# Changing an antibody against 7,8-dihydroneopterin aldolase, step by step

The target, 7,8-dihydroneopterin aldolase: MDGLDEIALTGLRVFGRHGVFDFEREQGQHFVIDVVLKLRTAEAARTDDVRDTVHYGEVADAIVAIVAGEPVNLIETLAERIAVAVLADRRLASVRVTVHKPSAPIEAEFSDVSVSIERASIERASIERAAIDFPRSTP

The starting antibody Fv, with heavy chain (HC) and light chain (LC) each numbered sequentially: VH: QVQLVQSGAEVKKPGASVKVSCKAFGYTFTDSTIHWVRQAPGQGLEWVGWIDAKDGETNYAQKFQGRVTMTRDTSISTAYMELSRLRSDDTAVYYCARSNPYYRALDIWGQGTMVTVSS VL: DIQMTQSPSSVSASVGDRVTIACRASESIFVLLNWYQQRPGKAPQLLIYAAVLLQSGVPSRFSGSGSGTDFTLTINSLQPEDFATYYCQQHKSESLTFGGGTKLEIK

The predicted pose of the binder on its target:
């Protein structure tokens, strides 16, 4: 019972040039991004004010900027960059980022390749670690 | 080598027009948006506008609306900015800079073109 | 337009110092903010994008932080080449705006 809620952005399709091969850098391909944000939403629900929550449209814009931006070799690296940028917002406790590369240059039939990571904010992770270390009291 | 190379310095009288060119090297010109940013002597950076190199769509800062025209020629990978009805406070270095259309970070800059407007 | 306010307008520091430069947006822009360095007589260069991500080739003594309206650029252990003017820039809007700049001078 950590009291955290989720905001999910699923299936964000972005063109990028990530990969280890020259043809990937030159031609590019589409990547699909999923993010799940862990945060408290109760205050935003009370105020009905977008300023009191993490704006998912702005999250999408940031993800597009990163994925369409400077190429990296690995989708693990891409996922990490997205997580670091999104977690700059101190209201987030953690984020789960999944990067899909459905057109990965693999010599087999497949539908998708993905990497999924979960990262906690340094400040929020310290709070959650303290909560975990403190024994849960039975009433 | 990825670079943007601009035309040379210009000296103009008030009321004239100036057209600055920006030629792209080392990347696919049509994959980018070209921004124009000016800097008056001793002052900060001021965004003038952008042009999408693929389709020629433009967006100008309100201050320059009606006086600036941005064009490009994809056959020679070149963007242009024309500023009309020049006045002395248009004296500045004019930079072109590349971004992709999504993240709008200006990762490659031209060397700048000094435009001096004096009577 | 989204106004970007930088502070201070200038700062004096010595080689080896840690410096922070602030940037405030007139409305929330999440992390849609970039930082640039301009050395005297040179074109600006991109340092940081998405508020916190270093551009390739930028030394690790530079870091960015912030989200929403308040952002900082931090330079740890200043080097002689870091004496320059620094600009923030938002890209939430299609109409970009820059902060007024912060000039970092040798003490």
């Amino acid at each position: 019972m950590d009291g955290l809620d989720e905001i999910a952005l699923t299936g964000l399709r972005v063109f990028g040039r990530h990969g280890v091969f020259d043809f990937e850098r030159e031609q590019g391909q589409h990547f699909v991004i999923d993010v799940v944000l862990k945060l408290r939403t109760a205050e935003a629900a009370r105020t009905d004010d977008v300023r009191d929550t993490v704006h998912y449209g702005e999250v999408a814009d940031a993800i597009v900027a990163i994925v369409a931006g400077e190429p990296v070799n690995l989708i693990e690296t891409l996922a990490e960059r997205i997580a670091v940028a999104v977690l700059a917002d101190r209201r987030l406790a953690s984020v789960r980022v999944t990067v899909h590369k459905p057109s990965a240059p693999i010599e087999a039939e497949f539908s998708d390749v993905s990497v999924s990571i979960e990262r906690a904010s340094i400040e929020r992770a310290s709070i959650e670690r303290a909560a975990i270390d403190f024994p849960r009291s039975t009433p | 080598q990825v670079q943007l190379v601009q035309s040379g310095a210009e000296v103009k009288k008030p009321g004239a027009s100036v057209k600055v060119s920006c030629k792209a090297f080392g990347y696919t010109f049509t994959d980018s948006t070209i921004h124009w940013v000016r800097q008056a002597p001793g002052q900060g950076l001021e965004w003038v506008g952008w042009i999408d190199a693929k389709d020629g769509e433009t967006n100008y800062a309100q201050k320059f609306q009606g006086r600036v025209t941005m064009t490009r020629d994809t056959s020679i990978s070149t963007a242009y900015m024309e500023l009309s009805r020049l006045r002395s406070d248009d004296t500045a270095v004019y930079y072109c800079a590349r971004s992709n259309p999504y993240y709008r970070a200006l990762d490659i800059w031209g060397q700048g073109t000094m435009v001096t407007v004096s009577s | 337009d989204i106004q970007m306010t930088q502070s201070p307008s200038s700062v004096s520091a010595s080689v080896g110092d840690r410096v922070t430069i602030a940037c405030r947006a007139s409305e929330s822009i999440f992390v849609l903010l970039n930082w640039y360095q301009q050395r005297p007589g040179k074109a600006p260069q991109l340092l940081i994008y998405a508020a916190v991500l270093l551009q390739s080739g930028v030394p690790s003594r530079f870091s960015g932080s912030g989200s929403g309206t308040d952002f900082t650029l931090t330079i740890n252990s200043l080097q002689p080449e870091d004496f320059a003017t620094y600009y923030c820039q938002q890209h939430k809007s299609e109409s970009l705006t820059f902060g007024g700049g912060t000039k970092l001078e040798i003490k």

All structures and shifts in binding here come from a model's assessment of each variant's interface, not from measurement.

## Step 1: What does LC F30M do to binding?

LC Phe30, in CDR-L1, rests against target Glu58, Val59, Ala62, Val86 and Asp89.

Prediction: Binding is far weaker, and the starting antibody remains the working design. The variant cannot be placed reliably, so its contacts are unknown. Methionine is hydrophobic too, but a flexible chain probably cannot replace a broad, rigid ring.

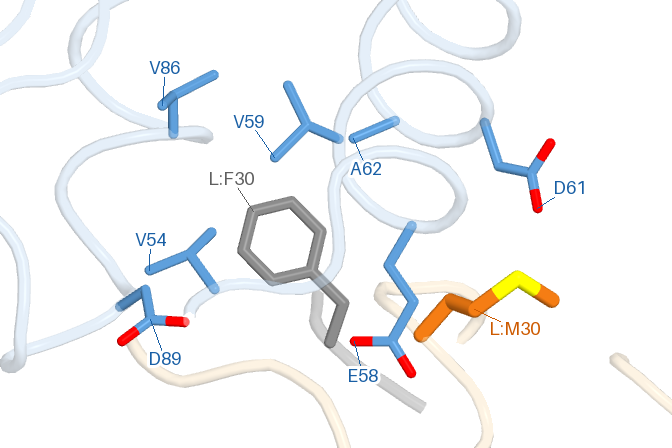
LC F30M, with the old side chain gray, the new one orange and target residues, including Val59, Ala62 and Val86, blue. In every panel, a dashed line is a polar contact in that particular model; the description keeps to bonds found in a majority of the models.

## Step 2: How does HC Y103W fare with LC Y49L/H91V/K92F?

HC Tyr103 lies against target Ala65 and Gly69. LC Tyr49 hydrogen-bonds to target Arg81, LC His91 grazes target Ala65, and LC Lys92 forms a salt bridge with target Glu58.

Prediction: The set greatly impairs binding and is dropped. No dependable complex emerges. Lost polar partners or tryptophan's bulk could be responsible, but their effects cannot be separated.

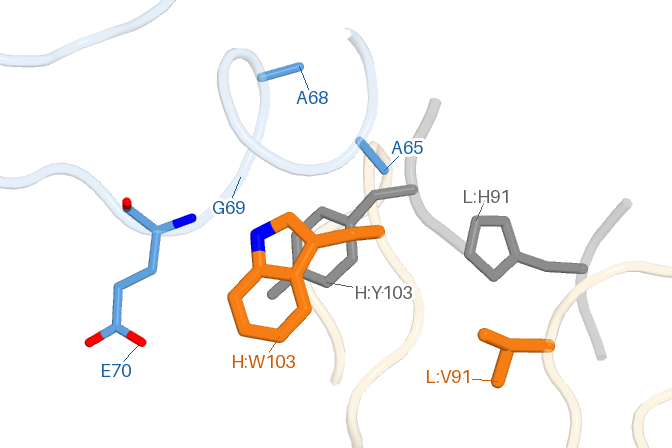
HC Y103W and LC H91V beside target Ala65, Ala68, Gly69 and Glu70.

## Step 3: What happens with LC F30L?

Leucine replaces the LC Phe30 ring that spans target Val59, Ala62, Val86 and their acidic neighbors.

Prediction: Binding is much weaker, so phenylalanine stays. The binding arrangement is uncertain, but the similar results for leucine and methionine suggest that this patch needs aromatic size and shape as well as hydrophobicity.

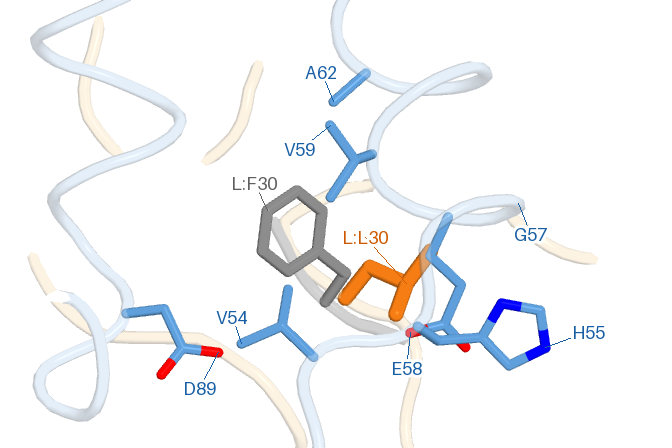
LC F30L laid onto the working design's pose, near target Glu58, Val59, Ala62 and Asp89.

## Step 4: What is the effect of LC L53I?

LC Leu53, in CDR-L2, nestles against the target's helical residues Ile66, Arg81 and Val84.

Prediction: This change sharply impairs binding and is discarded. There is no trustworthy structure to inspect. Isoleucine matches leucine in size but branches nearer the backbone, which may spoil a close fit.

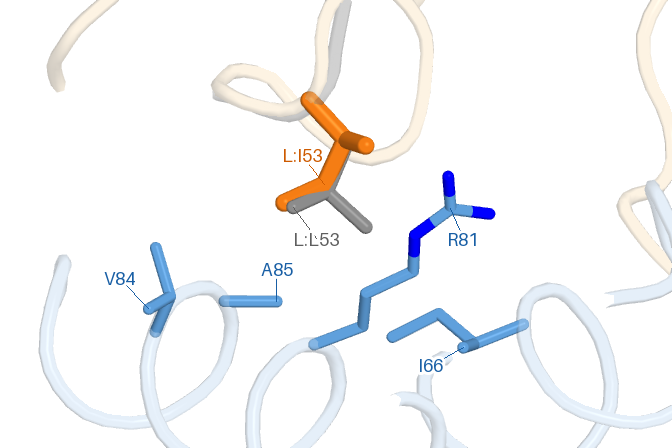
LC L53I superimposed on the working design's pose, with target Ile66, Arg81, Val84 and Ala85.

## Step 5: How does binding respond to HC Y103S?

HC Tyr103, in CDR-H3, leans on target Ala65 and Gly69, where a helix gives way to a loop.

Prediction: Binding is stronger, and the change enters the working design. Serine keeps the contact with target Ala65 but eases away from Gly69. A small side chain may let CDR-H3 settle more comfortably at the helix end.

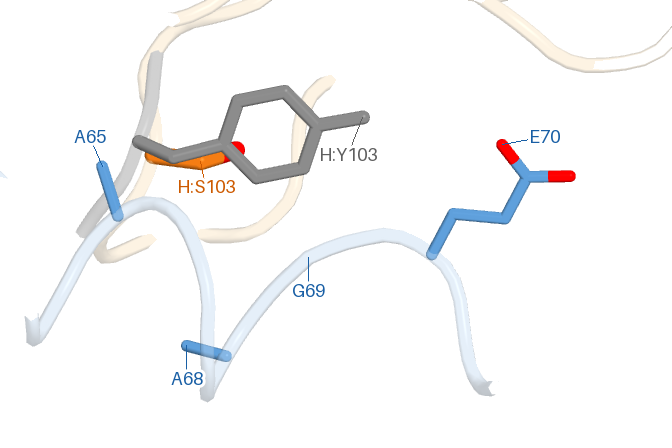
HC Y103S next to target Ala65, Ala68, Gly69 and Glu70.

## Step 6: What comes of HC N100R?

HC Asn100, also in CDR-H3, touches target Ala68 and hydrogen-bonds to its backbone.

Prediction: Binding improves greatly, and arginine is carried forward. It lies along target Gly69 and Pro71, while HC Tyr102 loosens from target Ala68 and HC Ser103 from target Ala65. No salt bridge to nearby target Glu70 appears, so the benefit may come from the long side chain's reach across the loop.

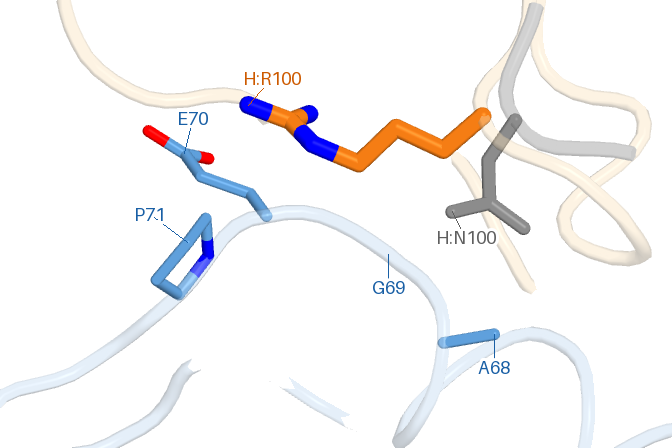
HC N100R with target Ala68, Gly69, Glu70 and Pro71.

## Step 7: What do HC D31T/S103R and LC V52Y/K92F do together?

HC Asp31 and LC Lys92 form salt bridges with target Arg17 and Glu58, respectively. HC Ser103 skims target Ala65, Ala68 and Gly69, while LC Val52 sits against target Val84 and Ala85.

Prediction: Binding is far weaker, and none of these changes is kept. The model finds no convincing placement. Removing charge pairs and enlarging small residues are both plausible causes.

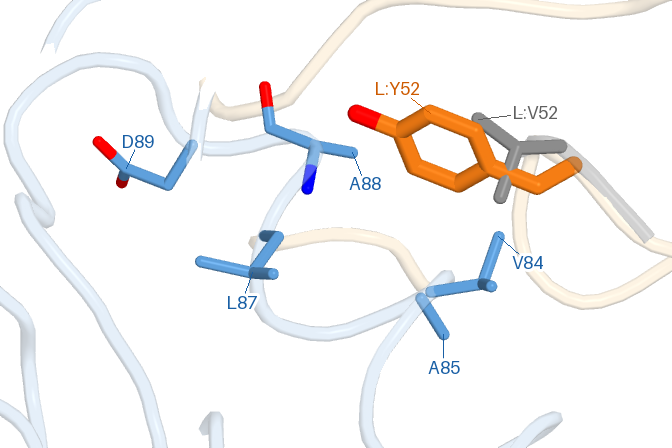
LC V52Y overlaid on the working design's pose, near target Val84, Ala85 and Ala88.

## Step 8: What does HC Y102F do?

HC Tyr102, in CDR-H3, contacts target Val64. Phenylalanine removes only its hydroxyl.

Prediction: Binding is about the same, so the working design keeps tyrosine. The new ring only brushes target Val64, Ala65 and Ala68, while HC Asp31 settles against target Arg17 and HC Arg100 against target Ala68. The hydroxyl seems to contribute little.

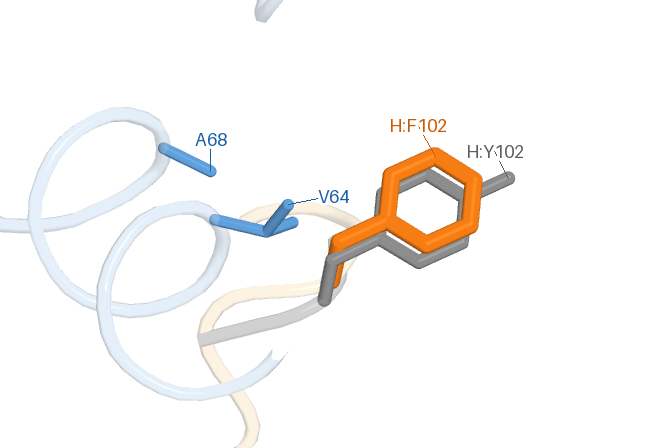
HC Y102F beside target Val64 and Ala68.

## Step 9: How does HC D31L/S103H fare with LC L53M/S56N?

HC Asp31 pairs with target Arg17, and HC Ser103 lightly touches the helix end around target Ala68. LC Leu53 meets target Ile66, Arg81 and Val84, and LC Ser56 hydrogen-bonds to target Glu70 through backbone and side chain.

Prediction: Much weaker binding rules out the set. HC Leu31 loses the salt bridge, LC Met53 loses target Ile66, and LC Asn56 hardly reaches target Glu70. HC Asp107 also ends up near that glutamate, bringing like charges together.

These costs apparently outweigh the gains: HC His103 hydrogen-bonds to the target's Ala65 backbone and contacts its Ala68 and Gly69, and LC Gln55 hydrogen-bonds to target Glu70. No single change can be blamed.

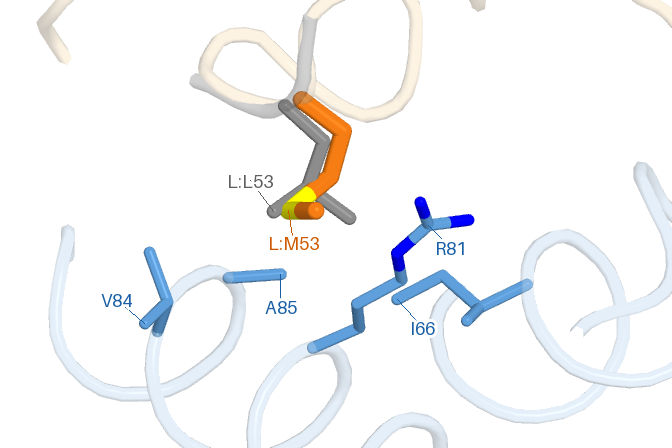
LC L53M among target Ile66, Arg81, Val84 and Ala85.

## Step 10: What happens with LC L53Y?

An aromatic ring replaces LC Leu53 against target Ile66, Arg81 and Val84.

Prediction: The change severely impairs binding, and leucine stays. Tyrosine still meets target Ile66 and Arg81, adding a hydrogen bond to the latter's backbone, but gives up Val84. LC Val52 loses target Val84 and Ala85, and HC Arg100 loses target Gly69. The ring probably displaces its neighbors, a cost that new LC contacts with target Glu58 and Glu70 do not offset.

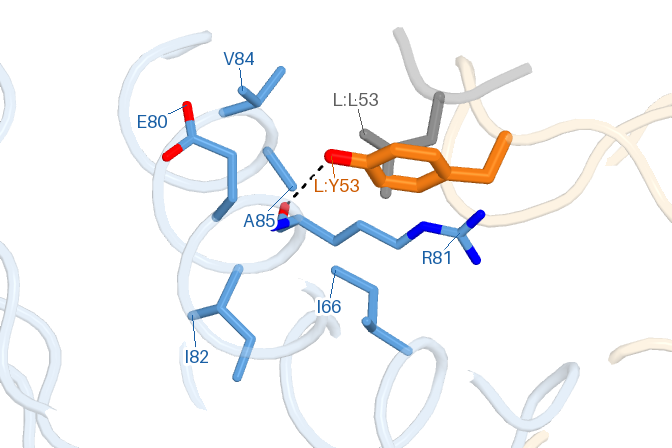
LC L53Y with target Ile66, Arg81, Val84 and Ala85.

## Step 11: What is the effect of HC P101T?

HC Pro101, in CDR-H3, makes only glancing contact with target Ala68.

Prediction: Binding is essentially unchanged, and proline is retained. Threonine is just as peripheral, although HC Asp31 gains packing against target Arg17. Proline's backbone constraint does not appear essential here.

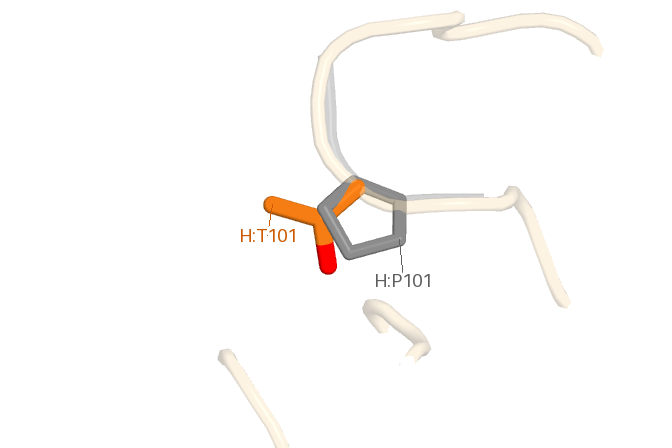
HC P101T, with no target residue close enough to be drawn.

## Step 12: How does binding respond to LC L32M?

LC Leu32, in CDR-L1, lies against target Asp61 and Ala62.

Prediction: Binding holds roughly level, leaving the working design as it is. Methionine keeps those contacts and reaches target Glu58, while LC Val31 meets target Ala85 and HC Asp31 rests against target Arg17. The extra contacts bring no evident benefit, suggesting that either side chain serves.

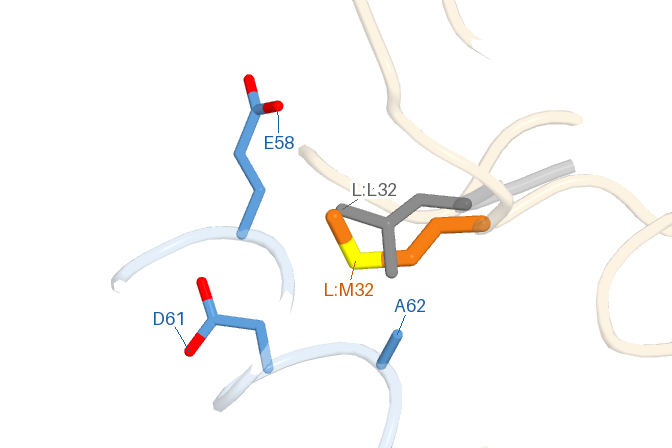
LC L32M beside target Glu58, Asp61 and Ala62.

## Step 13: What do HC Y102G and LC Q55H/H91F/S95T do together?

HC Tyr102 touches target Val64. LC Gln55 and LC His91 just graze target Glu70 and Ala65, respectively, and LC Ser95 has no consistent target contact.

Prediction: The combination improves binding, and all four changes join the working design. LC His55 hydrogen-bonds to target Glu70, LC Phe91 presses on target Ala65, and LC Thr95 stays unengaged. HC Gly102 only skims the surface, while HC Arg100 gains target Ala68 and LC Leu32 gains target Glu58.

Extra room in CDR-H3, the new hydrogen bond and hydrophobic cover for an alanine could each help, but this step cannot divide the credit.

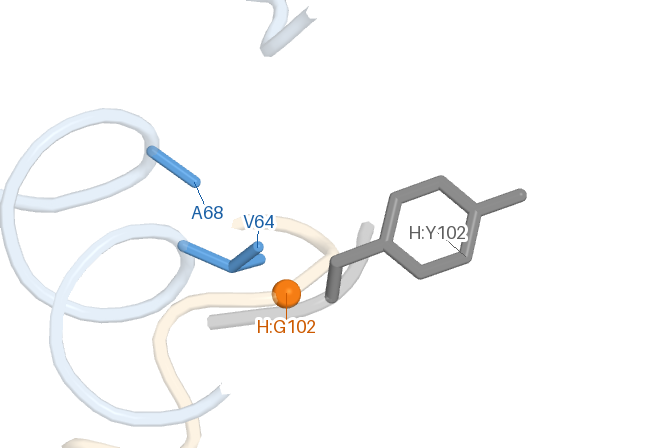
HC Y102G near target Val64 and Ala68.

## Step 14: What comes of LC Y49T?

The framework residue LC Tyr49 rests on target Glu70 and hydrogen-bonds to target Arg81.

Prediction: There is little difference in binding, so tyrosine stays. Threonine makes no lasting target contact, and HC Arg100 loses target Ala68. New hydrogen bonds from LC Ser56 to target Glu70 and from LC Ser67 to target Asp89 may compensate.

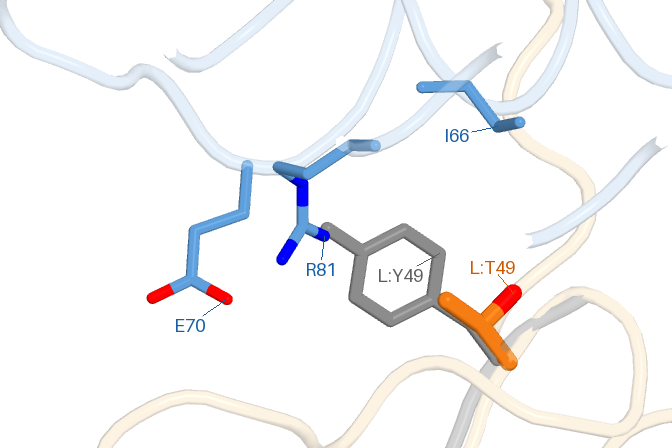
LC Y49T with target Ile66, Glu70 and Arg81.

## Step 15: How does HC P101F fare with LC F30L/L53Q/S56H?

HC Pro101 brushes target Ala68, and LC Phe30 covers the patch around target Val59, Ala62 and Val86. LC Leu53 contacts target Ile66, Arg81, Val84 and Ala85, while the LC Ser56 backbone hydrogen-bonds to target Glu70.

Prediction: Binding is far weaker, and the set is dropped. HC Phe101 reaches target Phe15 and Arg17, and LC His56 preserves the backbone bond. However, LC Leu30 loses target Ala62 and Val86, and LC Gln53 holds only target Arg81. LC Ala50 also loses target Ile66, and HC Arg100 loses target Ala68 and Gly69. Eroded hydrophobic packing is a likely cause, consistent with LC F30L alone in step 3.

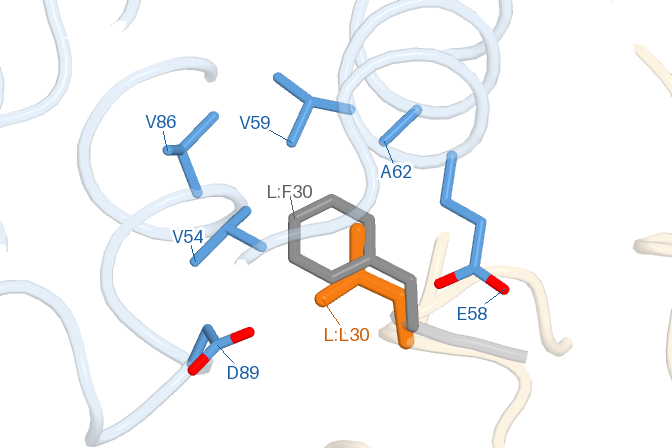
LC F30L near target Glu58, Val59, Ala62, Val86 and Asp89.

## Step 16: What happens with HC R100N/G102F/S103H and LC H55K?

HC Arg100 stretches over target Ala68, Gly69 and Pro71. HC Gly102 and Ser103 lightly touch the helix end, and LC His55 hydrogen-bonds to target Glu70.

Prediction: These changes impair binding and are not adopted. HC Asn100 bonds to the target's Ala68 backbone, HC Phe102 meets target Val64 and Ala68, and HC His103 meets target Ala65 and Gly69. Despite its positive charge, LC Lys55 scarcely engages target Glu70, though LC Ser56 gains a hydrogen bond there. Losing arginine's reach plausibly contributes, given step 6, as may added bulk in CDR-H3.

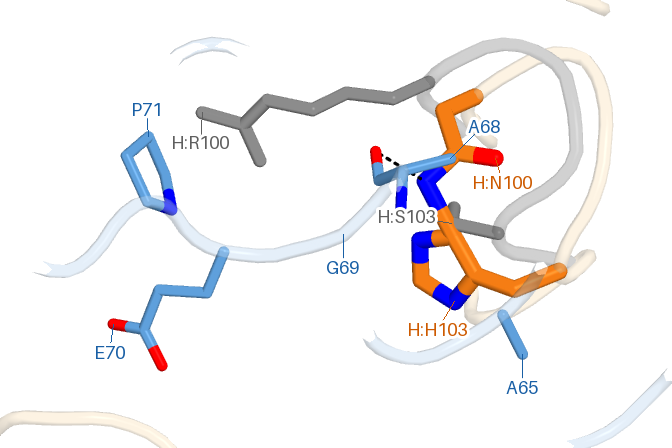
HC R100N/S103H beside target Ala65, Ala68, Gly69 and Pro71.

## Step 17: What does HC G102V do?

HC Gly102 makes only faint contact with target Val64, Ala65 and Ala68.

Prediction: Binding is weaker, so glycine stays. Valine gains packing against target Val64, but HC Arg100 loses target Ala68 and LC Leu32 loses target Glu58. Both contacts appeared in step 13, suggesting that glycine's smallness or flexibility helps other residues settle.

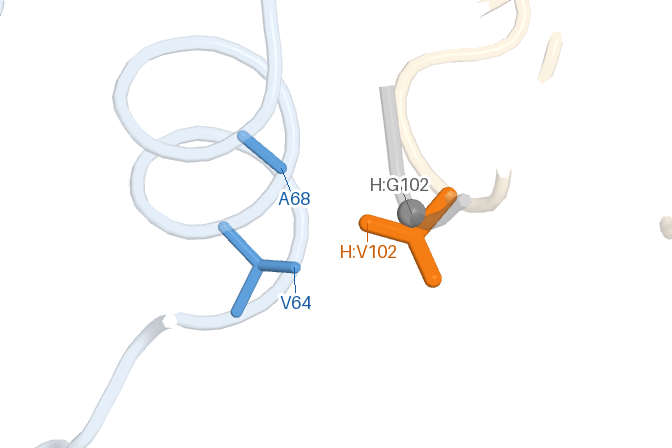
HC G102V next to target Val64 and Ala68.

## What this target wants from a binder

The best design is the one from step 13, carrying HC N100R/Y102G/Y103S and LC Q55H/H91F/S95T. Its predicted binding is far stronger than the starting antibody's, and its interface is modelled with confidence.

Final sequence: VH: QVQLVQSGAEVKKPGASVKVSCKAFGYTFTDSTIHWVRQAPGQGLEWVGWIDAKDGETNYAQKFQGRVTMTRDTSISTAYMELSRLRSDDTAVYYCARSRPGSRALDIWGQGTMVTVSS VL: DIQMTQSPSSVSASVGDRVTIACRASESIFVLLNWYQQRPGKAPQLLIYAAVLLHSGVPSRFSGSGSGTDFTLTINSLQPEDFATYYCQQFKSETLTFGGGTKLEIK

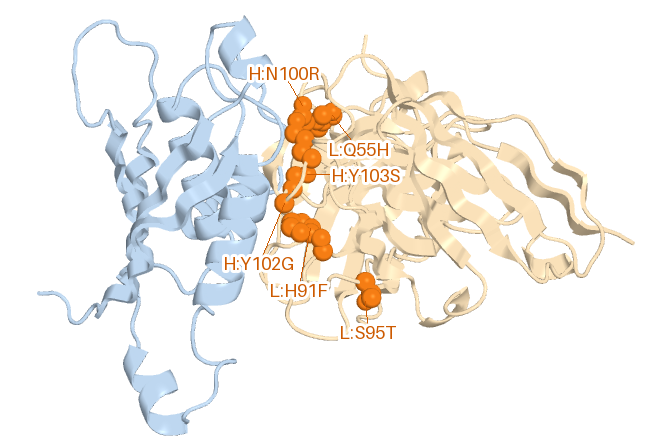
The whole final complex, with the target pale blue, the binder pale orange and side chains that differ from the start as orange spheres.

The predictions favor closely fitted hydrophobic residues against the target's helices: phenylalanine at LC 30 over target Val59, Ala62 and Val86, and leucine at LC 53 against target Ile66, Arg81, Val84 and Ala85. LC Ala50, Val52 and Phe91 extend this surface, though none is tested alone.

In CDR-H3, they favor a long arginine at HC 100 reaching target Gly69 and Pro71, with small residues at HC 102 and 103. Polar partners complete the modelled interface: HC Asp31 with target Arg17, LC Lys92 with target Glu58, and LC His55 and Ser56 with target Glu70. These are changed only in groups, so their individual worth is uncertain. HC 101, LC 32 and LC 49 each tolerate the substitution tested alone.

The predictions argue against trading the ring at LC 30 for an aliphatic chain, reshaping or enlarging LC Leu53, and adding bulk at HC 102 or 103, even when the new side chain makes a contact of its own.